A glutamate at the end of a helix marked the binding site on the target, a DUF1819 family protein from Synergistaceae (possibly a single domain of it). A short loop and a partly hydrophobic helical face lay beside this acidic residue. The binder was a 113-residue nanobody, numbered sequentially along its chain rather than by an antibody scheme. All structures and binding outcomes were predicted by computer, and none was measured.

Target sequence: MPKTDYSARMVSKPFWFIEFKKVMMLLDKSVNYDEIKRISLEENLFGVPKIYRAKEIYNTVSRRAKSLDRRTINLFCSTDLSSSKALALLAVMKTDRLFFEFMYEVYREKIILGDEILDESDINIYMKNKQSQSDKVASWEDCTIKKLVNSYFNFLSDSGFILREGKVNKITPPILANEVEQHLLGLGMKNYLQAITGAR

Starting nanobody: EVQLVESGGGVVQPGGSLRLSCVASRINYKLKSMAWYRQTPGNQRDWLATILLIGIGFYADSVKGRFTVSRDNAKNTVYLQMNSLRPEDTALYYCRDQVRGYWGQGTLVTVSS

Modelled complex:
């Protein structure tokens, strides 16, 4: 997997599952990205009041969709809701290295060890470790780190990877449809599948 | 000042079907992305379906498989085909211009045994 530089982009860019699903459905019907962009801006695909918001959503969710091959797009549109949300989170992991490494190093580790709770401290420790490893992450202010921690919880909750009960975040890894799991293995995406399922 | 006009509402027995239509009041007003909503008294309007200019439709889970949105661009008309109607589908049905935000006045659908 080629390494990209770390980004704090998730602070301001939500999961946008419904919007992502609309783009994926158009791709599944062989509508190209230029036409999807036109539909987003000129036909208000996402149902937002301002065109600049439509452009922001399109740019974000299309970037995530572009990380996926044709077969994965088709599976997303035909599979169950839980698997489709997992594939949407996979696209986030493919486009955000810091988040992927969090899933692999922390979320997966929690599952392997049988730890059912994801605490804010787990993410804070992860961020401190990355600050020691990367000048870019070390340059981020504490408020940026705090917002990232909150974003991680929001993405995990919206995708169903955690269940938020009061101040407790329970780890709820999805059970993938067999067809989806086998396809990801065939693509050599074992590390992403391990991050999702907690497999060794 | 464009007005959207819904039609095709009425009274139907459970299990029945209705086809709603939506047109613009002005002949030169081209419908683009259009949506259907419904409202019961005391509640907010619930989104049901959206249809793009290119004819691709998106549906709320509550009506998927029973309702079909379609369009005839030559007639500048959008339709909602409602099949397998249930008493809980009783509502005032609106079309909406998704791009410009205009609403129609609504057409009443009553499903009663």
């Amino acid at each position: 997997m080629p390494k990209t530089d770390y980004s704090a982009r998730m602070v301001s860019k939500p999961f946008w599952f419904i919007e992502f699903k609309k783009v994926m459905m158009l791709l599944d019907k062989s509508v190209n990205y230029d036409e999807i962009k036109r539909i987003s801006l000129e036909e208000n695909l996402f149902g937002v009041p301002k065109i600049y918001r439509a452009k922001e959503i399109y740019n974000t969710v299309s970037r995530r969709a572009k990380s996926l091959d044709r077969r994965t797009i088709n599976l997303f549109c035909s599979t169950d809701l839980s698997s489709s949300k997992a594939l949407a989170l996979l696209a986030v992991m493919k486009t955000d290295r810091l988040f992927f490494e969090f899933m692999y190093e922390v979320y997966r580790e929690k599952i392997i060890l049988g730890d059912e709770i994801l605490d804010e401290s787990d993410i804070n420790i992860y961020m401190k470790n990355k600050q020691s490893q990367s000048d870019k992450v070390a340059s981020w202010e504490d408020c940026t780190i705090k917002k990232l921690v909150n974003s991680y919880f929001n993405f995990l909750s919206d995708s169903g990877f955690i269940l938020r009960e009061g101040k407790v975040n329970k780890i709820t890894p999805p059970i993938l449809a067999n067809e989806v799991e086998q396809h990801l293995l065939g693509l050599g995406m074992k590390n992403y599948l391990q991050a999702i399922t907690g497999a060794r | 000042e464009v007005q959207l006009v819904e039609s095709g509402g009425g009274v139907v027995q459970p299990g029945g079907s209705l086809r709603l239509s939506c047109v613009a009041s002005r002949i030169n007003y081209k419908l683009k992305s259009m949506a259907w909503y419904r409202q019961t008294p005391g509640n907010q309007r619930d989104w049901l379906a959206t249809i793009l200019l290119i004819g691709i439709g998106f549906y709320a889970d509550s009506v998927k498989g029973r309702f079909t949105v379609s369009r005839d661009n030559a007639k500048n008309t959008v339709y909602l085909q409602m099949n397998s109607l249930r008493p809980e589908d009783t509502a005032l049905y609106y079309c909406r211009d998704q791009v410009r935000g205009y609403w129609g006045q609504g057409t009443l659908v009553t499903v009663s045994s």

In the starting model, binder Ser33 in CDR1, Leu53 in CDR2 and Val99 in CDR3 surrounded that glutamate, target Glu43, while binder Gln98 hydrogen-bonded through its backbone to target Asn44. CDR2 residues Leu52, Ile56 and Phe58 covered a target patch formed by Lys22, Met25, Leu26, Lys29, Ile39 and Leu45. Each mutant was built on and compared with the running best, initially this starting design.

Ser33Thr/Leu53Arg left predicted binding about the same. Thr33 kept serine's hydrogen bond to the backbone of target Glu43. Arg53 formed a salt bridge with Glu43 in place of leucine's backbone hydrogen bond, but also approached target Arg38, whose like charge may have offset the gain. Neither replacement was kept.

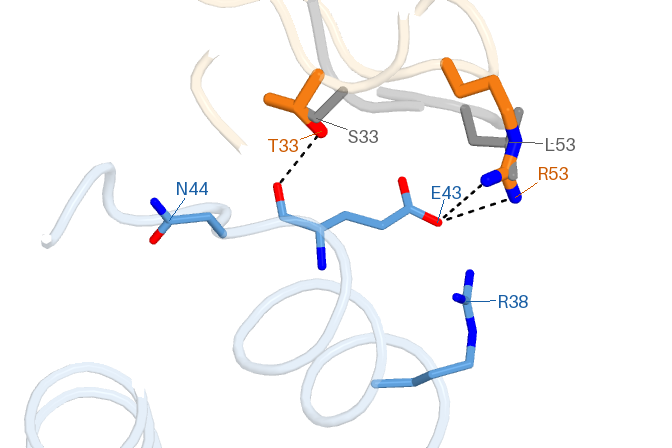
Ser33Thr/Leu53Arg is shown with target Arg38, Glu43 and Asn44, with old side chains in gray, new ones in orange and target residues in blue. Only one of the repeated predictions is pictured each time, with dashes for its possible hydrogen bonds; only those that persist from model to model count as bonds in the text.

Lys30Ile/Ser33Thr, both in CDR1, made no appreciable difference to predicted affinity. Position 30 had no stable target contact as either residue, and Thr33 again bonded to the backbone of target Glu43. Binder Asp61 gained contact with target Leu81, while binder Leu53 lost its hydrogen bond. The pair was set aside.

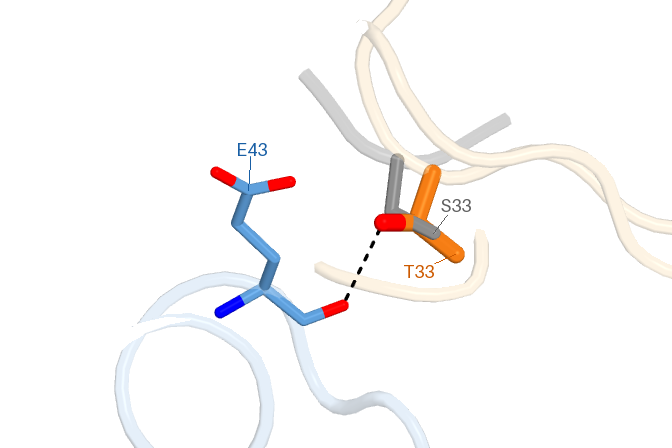
Ser33Thr is shown beside target Glu43.

Ser33Asn was predicted to impair binding. Asparagine preserved the hydrogen bond to the target Glu43 backbone but no longer packed against that residue. Binder Leu53 lost its bond to Glu43, and binder Leu52 lost contact with target Ile39 and Leu45. The longer amide may have unsettled CDR2, at a cost that new framework contacts did not repay.

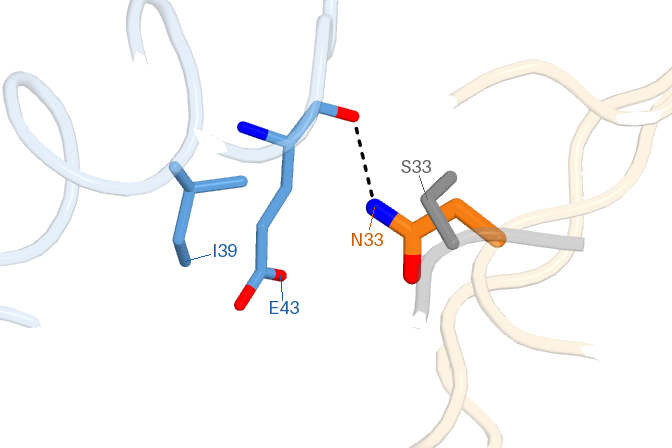
Ser33Asn is shown with target Ile39 and Glu43.

With Val99Tyr, predicted affinity fell sharply. Valine had rested against target Glu43, whereas tyrosine only grazed the target from Leu41 to Asn44. The large ring was probably unable to settle where the compact, branched side chain had fitted.

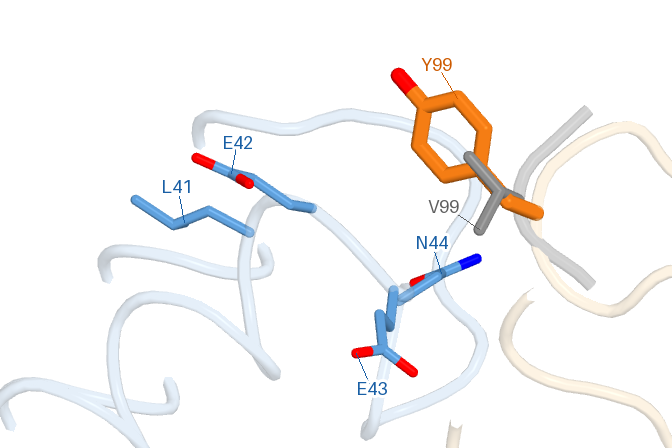
Val99Tyr is shown with target Leu41, Glu42, Glu43 and Asn44.

Ile54Pro, in CDR2, was computed to be unfavorable. Isoleucine had only brushed target Ile39, and proline made no persistent contact. So small a loss hardly explained the result, but proline restricts the backbone and may have distorted the loop that carried binder Leu52 and Ile56.

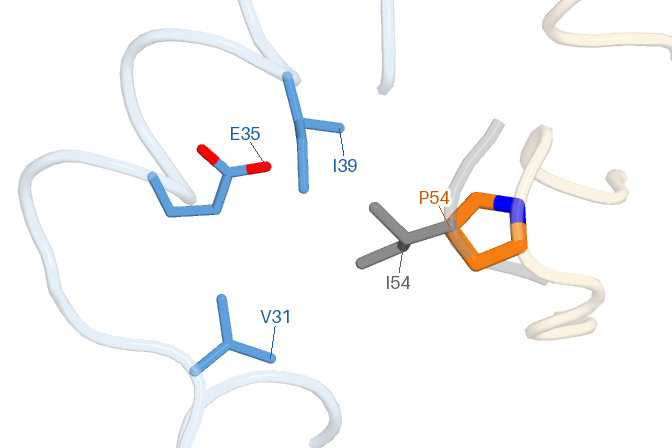
Ile54Pro is shown with target Val31, Glu35 and Ile39.

Leu53Ile/Phe58Asn was predicted to impair binding severely. No reliable bound arrangement emerged, so the new contacts could not be read. Phe58 had lain against target Lys22, Met25, Leu26 and Leu45, and a small polar amide would be a poor substitute on that largely nonpolar surface. The two replacements were not separated, however.

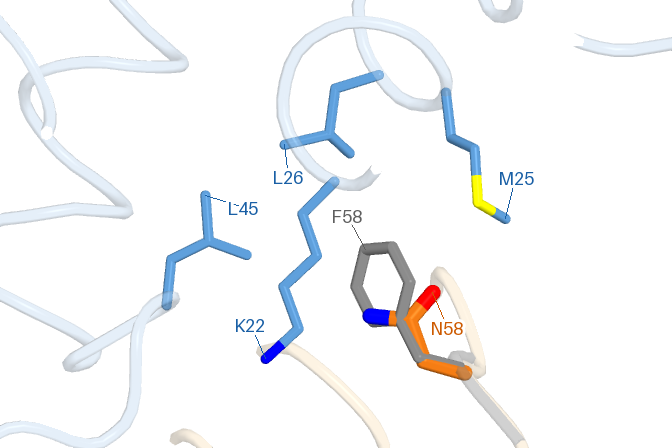
Phe58Asn, laid onto the earlier design's pose, is shown with target Lys22, Met25, Leu26 and Leu45.

Predicted affinity fell with Val99Gly. Glycine retained only marginal contact with target Glu42, Glu43 and Asn44, and the hydrogen bonds from binder Ser33 and Leu53 to Glu43 disappeared. Together with the tyrosine result, this suggested that position 99 needed enough side chain to brace Glu43 without crowding it.

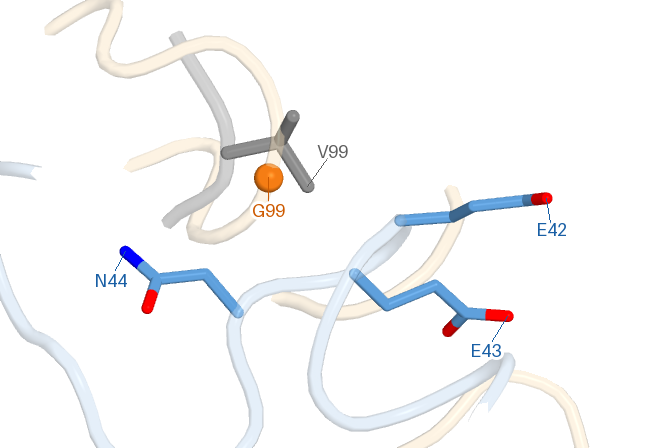
Val99Gly is shown with target Glu42, Glu43 and Asn44.

Ile54Val/Phe58Tyr was computed to be strongly unfavorable. Although both replacements were conservative, the complex could not be modelled with confidence. Ile54 had been peripheral, so a plausible cause was the added hydroxyl at position 58, which would be costly to bury near target Leu26 and Leu45. A contribution from Val54 could not be excluded.

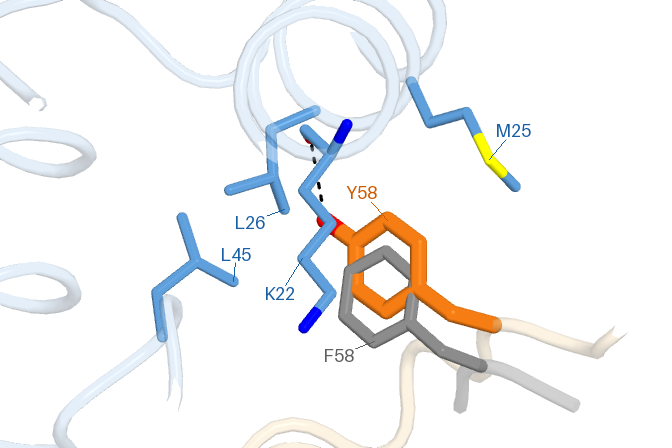
Phe58Tyr is shown with target Lys22, Met25, Leu26 and Leu45.

Leu53Gly was computed to be neutral. Glycine made the same backbone hydrogen bond to target Glu43 as leucine had, which implied that the leucine side chain contributed little. The running best was unchanged.

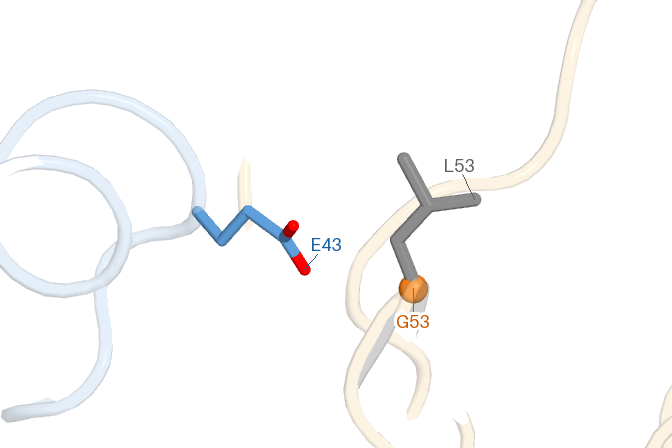
Leu53Gly is shown beside target Glu43.

Predicted affinity held steady with Leu53Lys. The backbone hydrogen bond to target Glu43 persisted, but the new positive charge formed no salt bridge. Being near an acidic residue was apparently not enough, and lysine was not adopted.

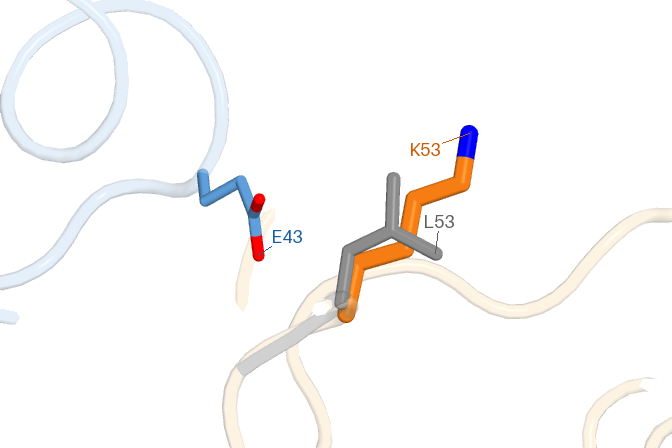
Leu53Lys is shown beside target Glu43.

Lys32Arg/Ser33Thr, in CDR1, was predicted to improve binding. Lys32 had scarcely reached target Glu43, whereas Arg32 formed a salt bridge with it and a hydrogen bond to the backbone of target Glu42. Thr33 kept the bond to the Glu43 backbone and added one to its side chain. In the binder framework, Trp47 gained packing on target Ile18 and Lys22, and Asp61 on target Leu81, although binder Leu53 lost its hydrogen bond. Arginine's long reach and broad, hydrogen-donating tip plausibly suited this acidic helix end, but the gain belonged to the pair. This mutant became the running best.

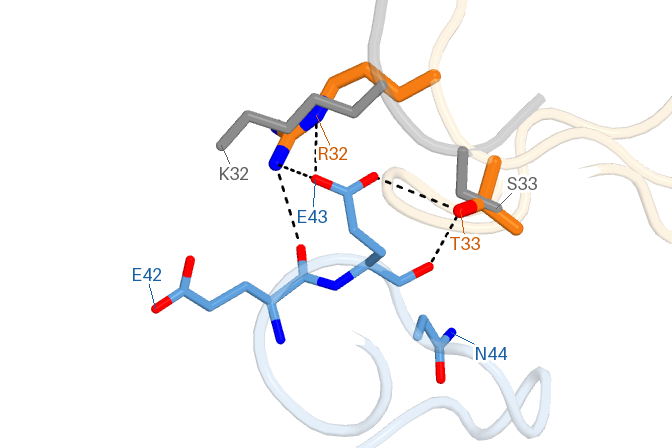
Lys32Arg/Ser33Thr is shown with target Glu42, Glu43 and Asn44.

Arg32Leu lowered predicted affinity. Leucine could supply neither the salt bridge to target Glu43 nor the hydrogen bond to target Glu42, and it made no lasting contact. Binder Thr33 also lost its packing and side-chain bond with Glu43, and binder Trp47 left target Ile18. This single replacement showed that Arg32 mattered in the model, perhaps partly by holding Glu43 in place for threonine.

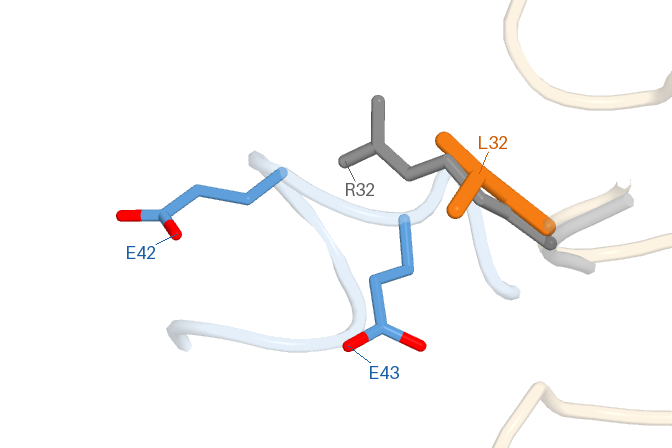
Arg32Leu is shown with target Glu42 and Glu43.

Lys30Ile/Tyr59His was computed to be favorable. Position 30 remained out of steady contact, and His59 in CDR2 lacked even the glancing contact that tyrosine had made with target Lys21. The contacts therefore did not explain the gain. Lys30Ile had appeared earlier in a neutral pair, but on a different background, so neither replacement could be credited alone. Both entered the running best.

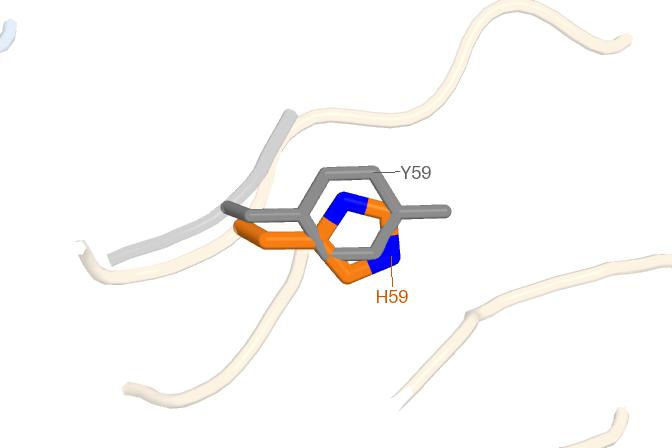
Tyr59His is shown with no target residue close enough to be drawn.

Arg32Lys/Ile56Val was predicted to impair binding. Val56 still packed against target Leu26 and Lys29, but Lys32 made neither of arginine's bonds to target Glu42 and Glu43. Binder Thr33 lost its bond to the Glu43 side chain, and binder Trp47 and Gln98 lost contacts with target Lys22 and Leu45, respectively. The resemblance to Arg32Leu suggested that positive charge alone could not stand in for arginine, although the smaller Val56 may have shared responsibility.

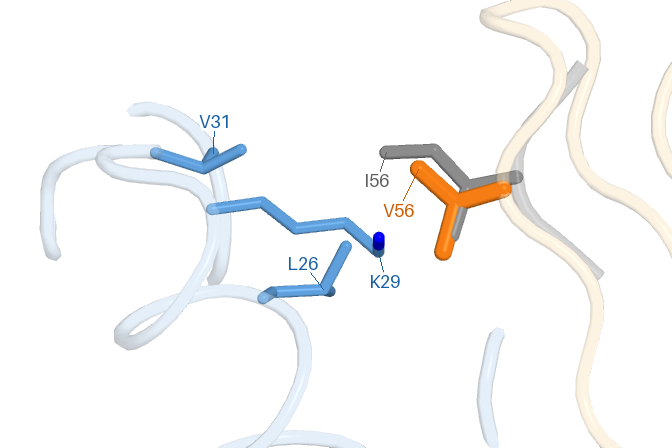
Ile56Val is shown with target Leu26, Lys29 and Val31.

Phe58His caused a steep fall in predicted affinity. The model found no dependable placement for the binder. Histidine kept an aromatic ring, but a smaller and more polar one, presumably ill suited to target Met25, Leu26, Leu45 and the hydrocarbon stem of Lys22. This mutant isolated position 58 and supported the inference that added polarity had also harmed the asparagine and tyrosine mutants.

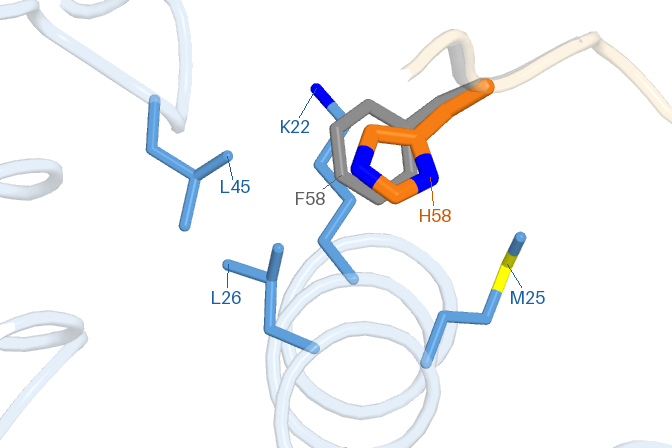
Phe58His, laid onto the earlier design's pose, is shown with target Lys22, Met25, Leu26 and Leu45.

Arg32Tyr/Gln98Lys was predicted to impair binding greatly. Its bound geometry was too uncertain to interpret. In the running best, Arg32 had engaged target Glu42 and Glu43, while Gln98 had bonded to the backbone of target Asn44 and Leu45 and packed against Asn44 and Gly47. Changing both probably disturbed the polar contacts on the helix and the loop at once, in unknown proportions.

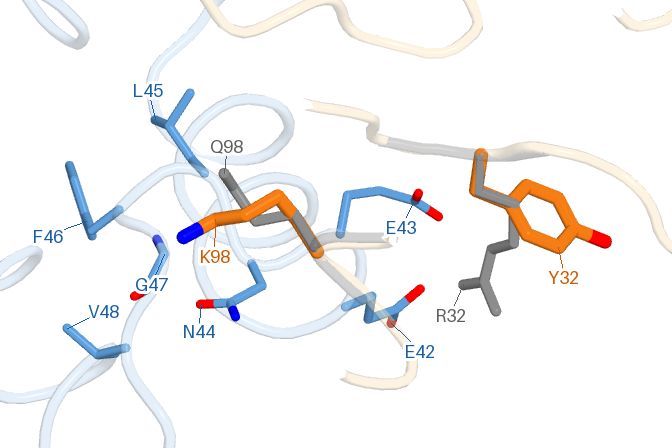
Arg32Tyr/Gln98Lys, laid onto the earlier design's pose, is shown with the target stretch from Glu42 to Val48.

Predicted affinity rose with Gln98Asn. The shorter amide kept the hydrogen bonds with target Asn44 but gave up glutamine's packing and its bond to target Leu45. Elsewhere, binder Thr50 gained a hydrogen bond to target Lys22 and binder Arg96 gained one to the backbone of target Gly47, while binder Arg32 lost its bond to target Glu42. Shortening the side chain may have let the nanobody settle more favorably against the loop. Asn98 was carried into the running best.

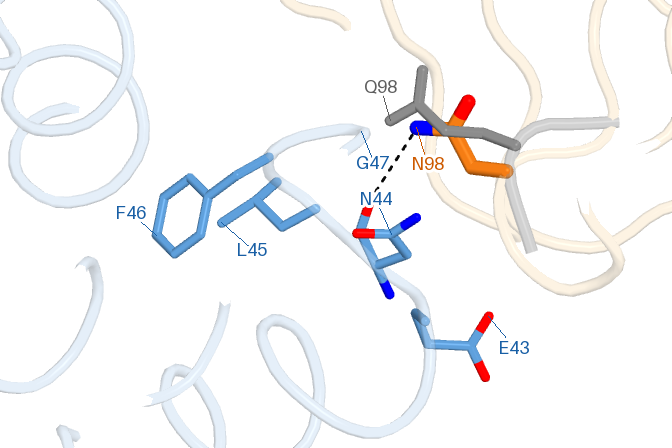
Gln98Asn is shown with the target stretch from Glu43 to Gly47.

Arg32Tyr/Leu52Ile was computed to be unfavorable. Ile52 packed against target Ile39 as leucine had, whereas Tyr32 made no stable contact. Removing arginine relieved a like-charge approach to target Arg38 but sacrificed the salt bridge with target Glu43. That loss was the likelier cause, in line with the other replacements of Arg32, though Ile52 was not tested alone.

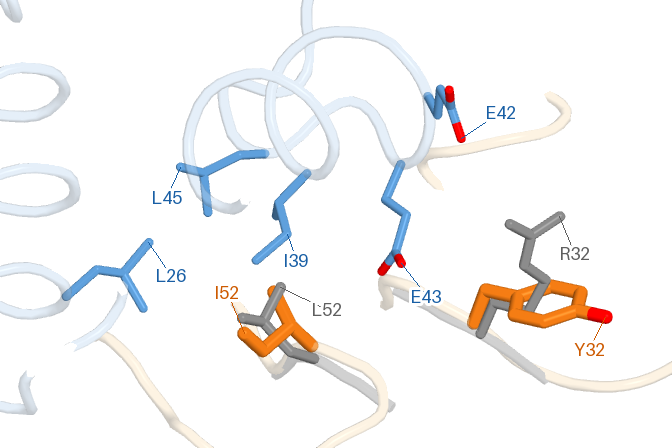
Arg32Tyr/Leu52Ile is shown with target Leu26, Ile39, Glu42, Glu43 and Leu45.

The best design overall carried Lys30Ile/Lys32Arg/Ser33Thr/Tyr59His/Gln98Asn. It was predicted to bind far better than the starting nanobody, and its interface was modelled with confidence.

Final nanobody: EVQLVESGGGVVQPGGSLRLSCVASRINYILRTMAWYRQTPGNQRDWLATILLIGIGFHADSVKGRFTVSRDNAKNTVYLQMNSLRPEDTALYYCRDNVRGYWGQGTLVTVSS

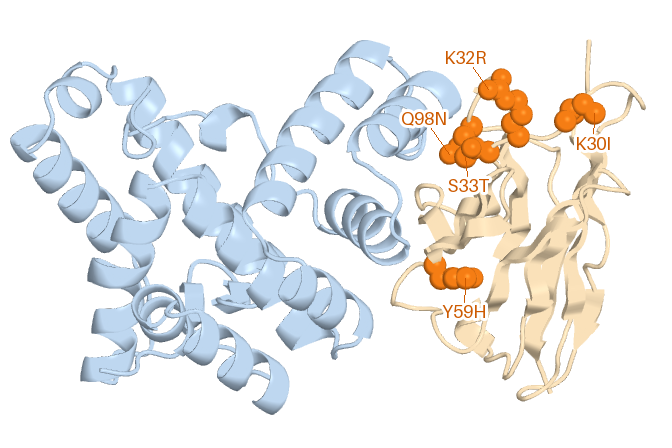
The whole final complex is shown with the target in pale blue, the binder in pale orange and the side chains that differ from the start as orange spheres.

Taken together, the predictions favored a binder that gripped target Glu43 with arginine at position 32, a small hydroxyl-bearing residue at 33 and a compact valine at 99. On the target's nonpolar patch they favored phenylalanine at 58, accompanied by aliphatic side chains at 52 and 56. Against the target loop they preferred a short amide at 98, supported by binder Arg96. Binder Trp47, Thr50 and Asp61 extended the modelled interface across target Ile18, Lys21, Lys22 and Leu81, but were never varied. Position 53 tolerated very different side chains, and the Ile30/His59 pair was favored without an evident contact. The predictions argued against more polar residues at 58, a large ring or glycine at 99, asparagine at 33, proline at 54, and any replacement at 32 that gave up the salt bridge to target Glu43.